# Shaping a minibinder against an HRDC domain-containing protein

Our target was an HRDC domain-containing protein from Methanoculleus, possibly just one domain of it.

Target sequence: MQNDRSREVLAGEIPVPLAEPRPEGVVAARVENDYDEILFLRLRQLRKIVADLDHVPPFVVFHDRSLKEMATFYPGTGVALLDIYGVSEAKLKRYGRRFLDAIDKHCTEHGIGPEQRSG

Starting binder, 70 residues: GRRYYLYYRYDPENDWYTYYVDNYRFEVNPRRVYLFRYYDFDDDEWVEGELSEYEFEEFIEWLRRFLRNR

The site spanned the target's loop around Ile14, Pro15 and Pro17, a hydrophobic stretch from Val56 to Val60, and charged helical residues including Arg47, Asp64 and Lys91. Every structure and binding outcome here was computed, not observed in an experiment. A script chose the swaps, always in the binder, and each variant was built on the running best.

## 1. F36V and S52T

Predicted affinity after F36V and S52T stood above that of the starting design. On a binder strand, the smaller Val36 still touched target Phe59 but let go of His63. In a loop, Thr52 kept serine's hydrogen bond to target Asp64 and added packing, plausibly through its extra methyl group. Both swaps were carried forward.

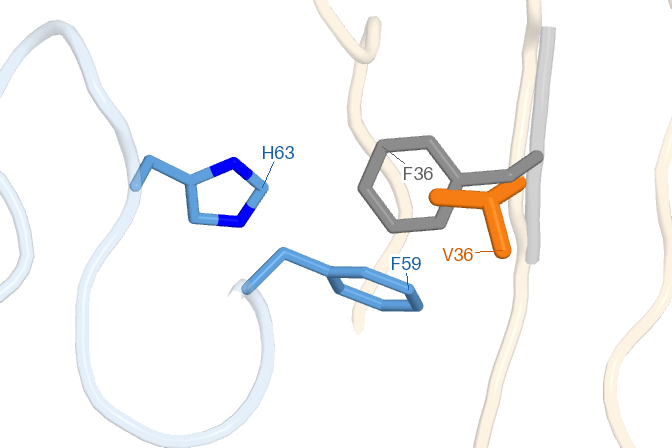
F36V beside target Phe59 and His63, with the old side chain gray, the new one orange and target residues blue. Only one of the repeated predictions is pictured each time, with dashes for its possible hydrogen bonds; the text follows the consensus of the predictions, so the two can differ.

## 2. L51F and F56L

L51F with F56L weakened predicted binding. The binder's loop residue 51 met target Phe59 either way, so the ring found no new partner. In the binder's helix, Leu56 lost phenylalanine's faint contact with target Pro17. These small differences did not clearly explain the loss.

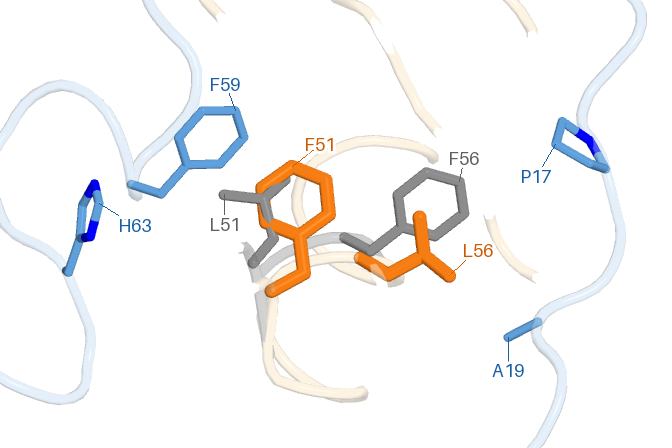
L51F and F56L with target Pro17, Ala19, Phe59 and His63.

## 3. F26Y, Y38L and F56Y

Against the running best, F26Y, Y38L and F56Y were predicted to lose heavily. The binder's strand residues 26 and 38 had both covered target Phe59 and Val60. Now Tyr26 reached only Pro57, and Leu38 only Val60. Binder Tyr56 hydrogen-bonded to the backbone of target Ala19 as the binder shifted, but uncovering the target's Phe59 ring probably mattered more.

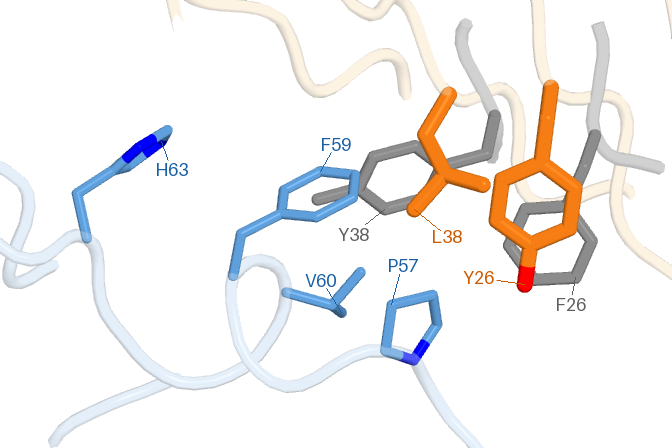
F26Y and Y38L with target Pro57, Phe59, Val60 and His63.

## 4. F26Y and W62R

Benchmarked against the running best, the F26Y and W62R variant ranked far lower for predicted binding. The binder's helical Trp62 had lain across target His55, Val56 and Pro57. Arginine instead paired with target Asp52, uncomfortably near the positive Lys48. The binder docked differently, with its Tyr26 off the target. A salt bridge seemed poor compensation for those aromatic contacts.

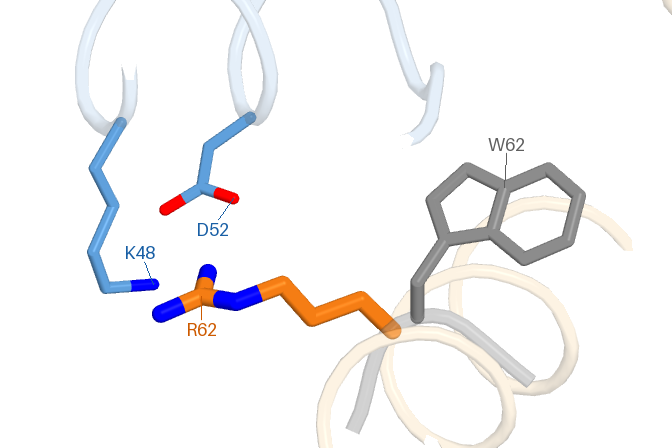
W62R near target Lys48 and Asp52, with the old binder laid onto the new pose.

## 5. Y34V, Y54W and E55Q

The predicted outcome for Y34V, Y54W and E55Q, relative to the running best, was a large loss. Binder Val34 no longer reached target Ala19, while Trp54 kept tyrosine's contact with target Arg44. In the binder's helix, neutral Gln55 gave up the salt bridge to target Arg47 and the contact with Phe59. That may have outweighed relieving the repulsion from target Asp64.

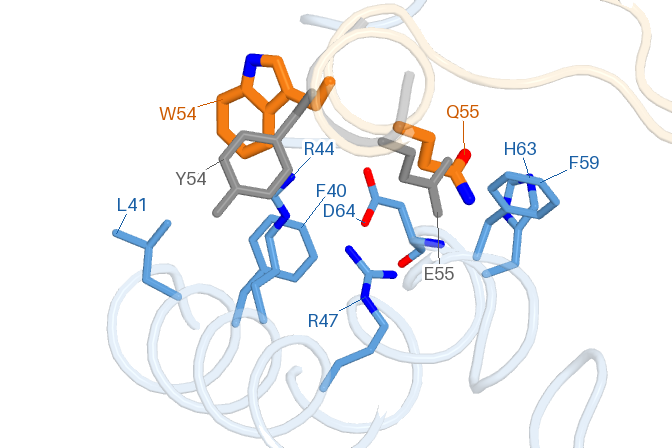
E55Q and Y54W with target residues including Arg44, Arg47, His63 and Asp64.

## 6. R31K, Y54I and F56H

Predicted affinity after R31K, Y54I and F56H stood far below that of the running best. Binder Arg31 had paired with target Glu20, Tyr54 had rested against target Arg44, and Phe56 had grazed target Pro17. The variant could not be placed reliably, so the cause stayed open.

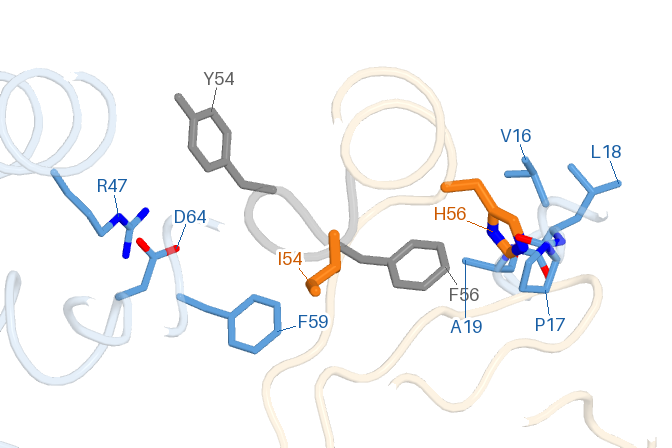
Y54I and F56H laid onto the earlier pose, near target Pro17, Arg47, Phe59 and Asp64.

## 7. Y8R, F26Y and R65L

Y8R, F26Y and R65L weakened predicted binding. The binder moved, its Arg8 left target Pro15, and its Leu65 could not keep the salt bridge to target Asp52. Binder Tyr26 lost the target's Pro57, Phe59 and Val60. Every variant carrying F26Y had lost, hinting that a hydroxyl suited this greasy patch poorly, although that swap never appeared alone.

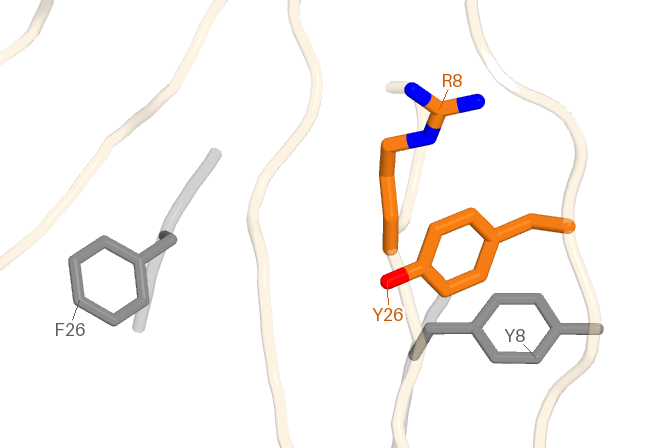
Y8R and F26Y, with the old binder laid onto the new pose and no target residue close enough to draw.

## 8. Y8W, L35D and D42L

Against the running best, Y8W, L35D and D42L were predicted to win. On the binder's first strand, Trp8 offered target Pro15 a broader ring, a surface prolines often favor. Binder position 35 had no lasting contact before or after, and Leu42 surrendered salt bridges to target Lys91 and Arg94. The binder also shifted, so the gain had no clear single source. All three swaps stayed.

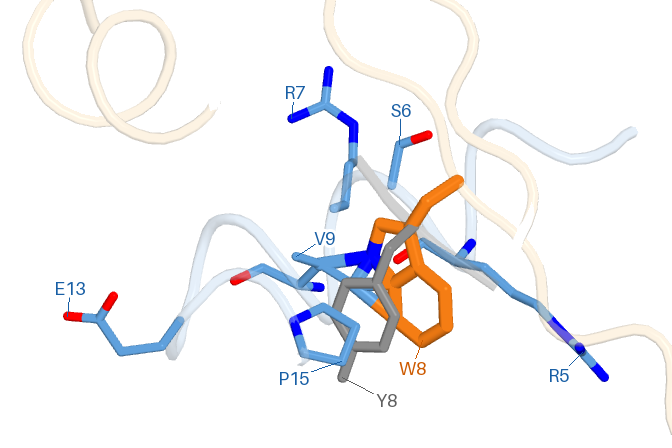
Y8W with target residues including Val9, Glu13 and Pro15.

## 9. Y4H and R31Y

Benchmarked against the running best, the Y4H and R31Y variant ranked about equally for predicted binding. Both binder loop positions lost their partners, His4 leaving target His55 and Tyr31 leaving a marginal contact with target Glu20. Those contacts were apparently dispensable. The running best remained unchanged.

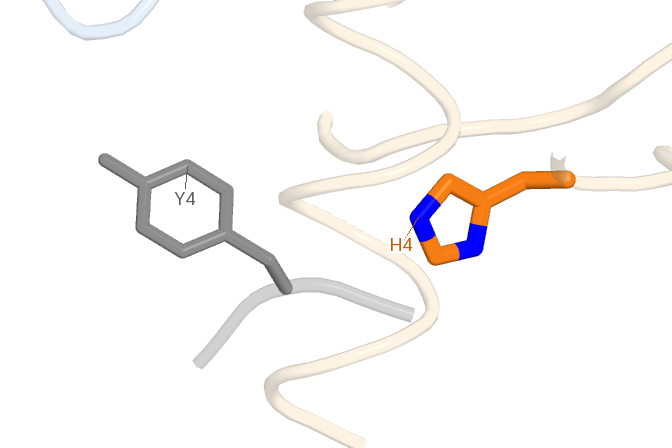
Y4H, with the old binder laid onto the new pose and no target residue close enough to draw.

## 10. R9T and P30E

The predicted outcome for R9T and P30E, relative to the running best, was a loss. Binder residue 9 only brushed the target's N-terminus in either form. Binder Glu30 still met target Pro17, but replaced a rigid, nonpolar loop residue with a flexible, charged one. That may have hurt, as may binder Tyr38 losing its hydrogen bonds to target Val60 and Lys91.

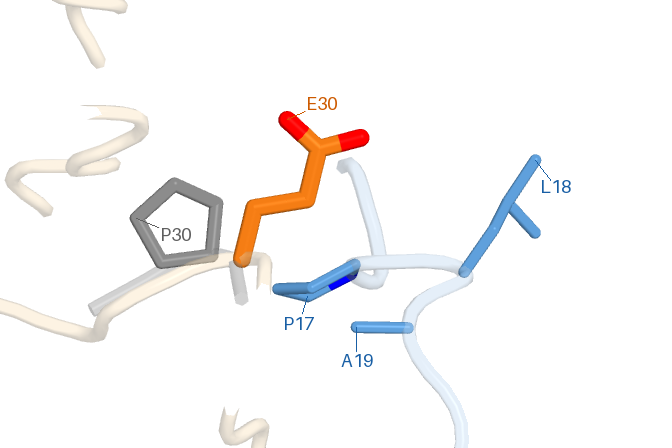
P30E with target Pro17, Leu18 and Ala19.

## 11. Y19F, L51R and F59L

Predicted affinity after Y19F, L51R and F59L stood far below that of the running best. No dependable placement emerged. Binder Tyr19 had hydrogen-bonded to the backbone of target Pro15, while binder Leu51 and Phe59 had both pressed against the target's own Phe59. Losing the hydroxyl, adding charge at that patch or removing the ring could each have contributed.

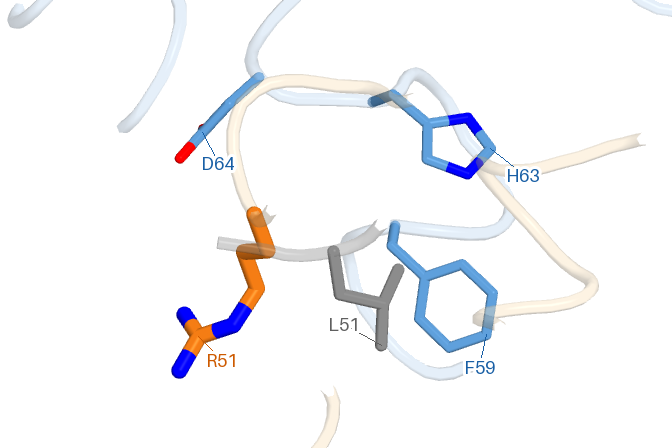
L51R laid onto the earlier pose, near target Phe59, His63 and Asp64.

## 12. Y34L and R70Y

Y34L with R70Y weakened predicted binding. In a binder loop, Leu34 lost the contact tyrosine had made with target Arg22. At the binder's tip, Tyr70 found target Glu8, where arginine had held nothing. That new peripheral contact evidently did not offset the other changes.

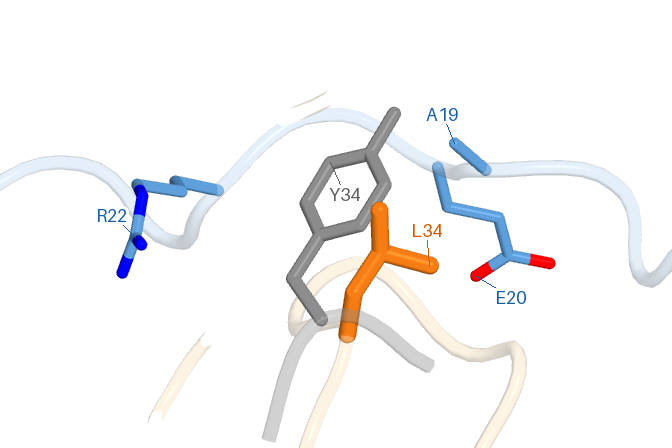
Y34L with target Ala19, Glu20 and Arg22.

## 13. E48L and F59N

Against the running best, E48L and F59N were predicted to lose heavily, and the variant had no trustworthy docking. Binder Glu48 had only skimmed target His63 and Tyr85, whereas the binder's helical Phe59 had sat against target Pro57 and Phe59. A small polar amide on that nonpolar surface was the likelier cause.

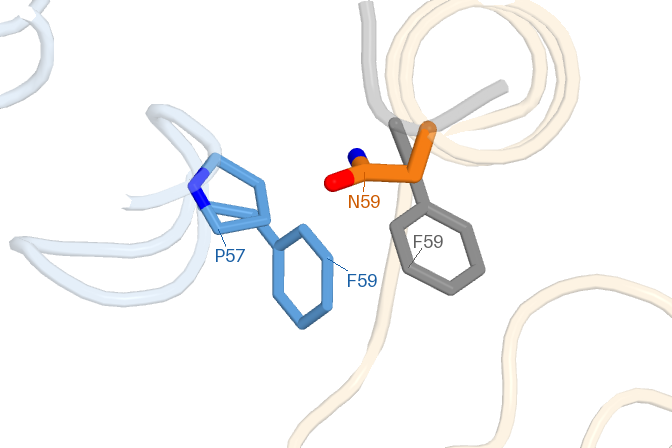
F59N laid onto the earlier pose, beside target Pro57 and Phe59.

## 14. Y19K, L51F and E55N

Benchmarked against the running best, the Y19K, L51F and E55N variant ranked far lower for predicted binding. Its placement was uncertain. Binder Lys19 put charge where a ring had met target Ile14, Phe51 added bulk beside target Phe59, and Asn55 lacked the charge to pair with target Arg47. Their effects could not be separated.

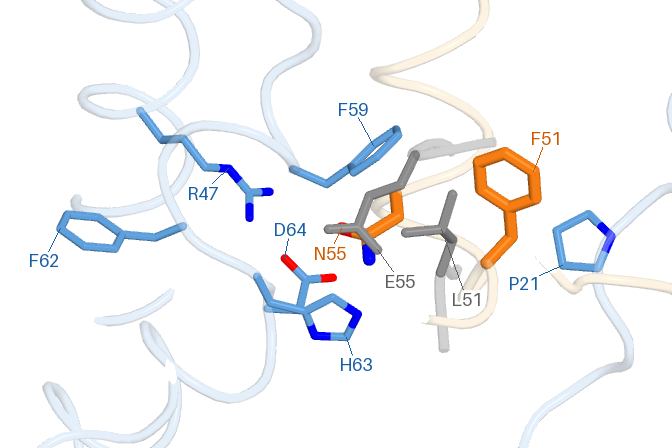
E55N and L51F with target residues including Arg47, Phe59, His63 and Asp64.

## 15. R32E, D40Y and E58D

The predicted outcome for R32E, D40Y and E58D, relative to the running best, was a large loss. Binder residue 32 stayed clear of the target, and Tyr40 forfeited a salt bridge to target Arg94. In the binder's helix, the shorter Asp58 kept target Arg47 and added bridges to Arg44 and Lys48. But the binder slid, and its Phe26 and Val36 lost hydrophobic contacts, perhaps the greater cost.

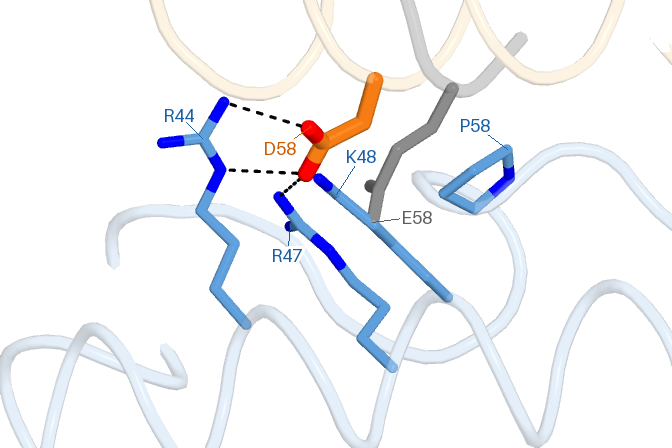
E58D with target Arg44, Arg47, Lys48 and Pro58.

## 16. Y24M and Y34R

Predicted affinity after Y24M and Y34R stood above that of the running best. Binder Met24 made only light contact with target His55 and Val56, where tyrosine had covered Val56 and Val60. Binder Arg34 merely grazed target Arg22. Any benefit seemed indirect, as binder Tyr19 gained packing against target Pro15 and binder Asp40 paired with target Lys91. Both swaps were kept.

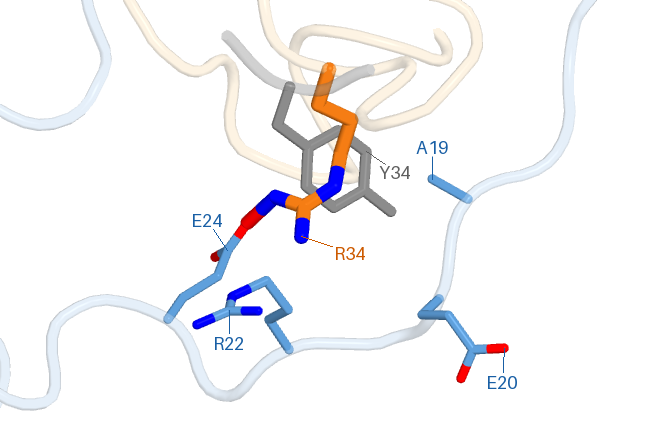
Y34R with target Ala19, Glu20, Arg22 and Glu24.

## 17. E53N, E55T and F59G

E53N, E55T and F59G sharply weakened predicted binding, leaving no convincing arrangement. Glu53 in the binder's helix had held no partner. Its neighbors probably mattered more, since Thr55 removed the charge facing target Arg47, and Gly59 removed the ring facing target Pro57 and Phe59. Glycine also tends to destabilize helices.

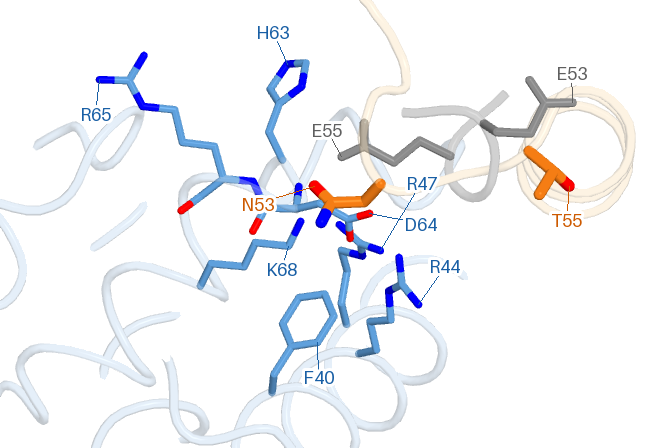
E55T and E53N laid onto the earlier pose, near target Arg44, Arg47, His63 and Asp64.

## 18. F26L, E50D and E58D

Against the running best, F26L, E50D and E58D were predicted to lose heavily. Binder Leu26 held target Phe59 but lost Pro57, and binder residue 50 stayed out of contact. Binder Asp58 again gathered extra salt bridges, and again the binder moved, this time pulling its Trp8 and Tyr19 off target Pro15. Shortening that acid may have drawn the interface out of register.

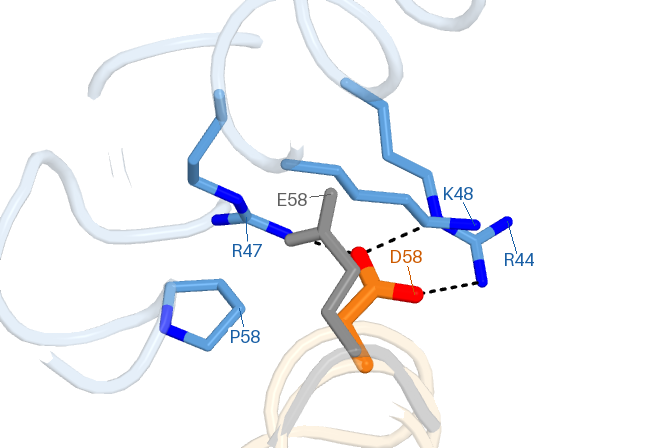
E58D near target Arg44, Arg47, Lys48 and Pro58, with the old binder laid onto the new pose.

## 19. V33P, G49V and F56Y

Benchmarked against the running best, the V33P, G49V and F56Y variant ranked higher for predicted binding. Binder Pro33 gave up contacts with target Pro17, Leu18 and Ala19, and Tyr56 only brushed target Val16 and Pro17. On a binder strand, Val49 reached target Phe59 and His63, which glycine had not. That added nonpolar cover was a plausible, though unisolated, source of the gain. All three swaps were retained.

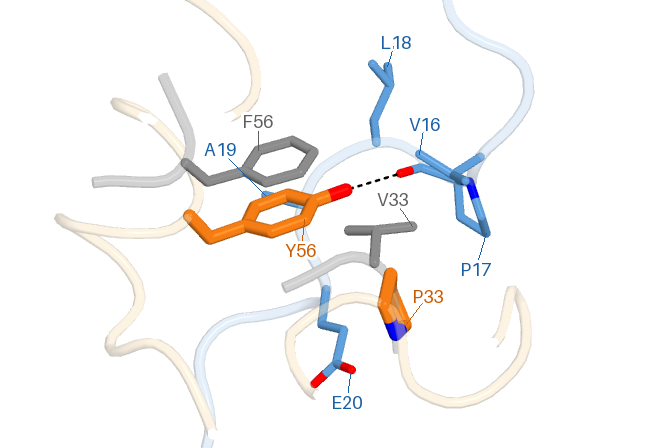
V33P and F56Y with target Val16 through Glu20.

## What the predictions favored

Variant 19 was the best overall, combining the swaps from variants 1, 8, 16 and 19. It was predicted to bind far better than the start, with a confidently modelled interface.

Final binder: GRRYYLYWRYDPENDWYTYYVDNMRFEVNPRRPRDVRYYDFLDDEWVEVELTEYEYEEFIEWLRRFLRNR

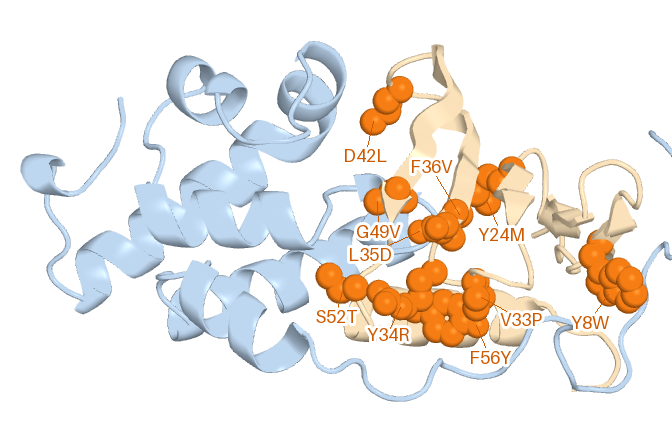
The final complex, with the target pale blue, the binder pale orange and side chains that differ from the start as orange spheres.

Above all, the predictions favored nonpolar cover over the target's His55 to Val60 stretch. Aromatic rings at binder positions 26, 38, 59 and 62 supplied it, helped by the aliphatic Val49 and Leu51. Target Ile14 and Pro15 formed another patch, suited to binder Trp8, Tyr17 and Tyr19.

Around these patches, the favored designs kept glutamates at binder positions 55 and 58 facing target Arg47, and a small hydrogen-bonding residue, Thr52, at target Asp64. Binder Asp40 and Arg65 complemented target Lys91 and Asp52.

Because swaps always came in groups, the cautions remained inferences. The predictions argued against replacing binder Phe26 or Phe59, neutralizing Glu55, shortening Glu58, or trading hydrophobic contact for extra salt bridges.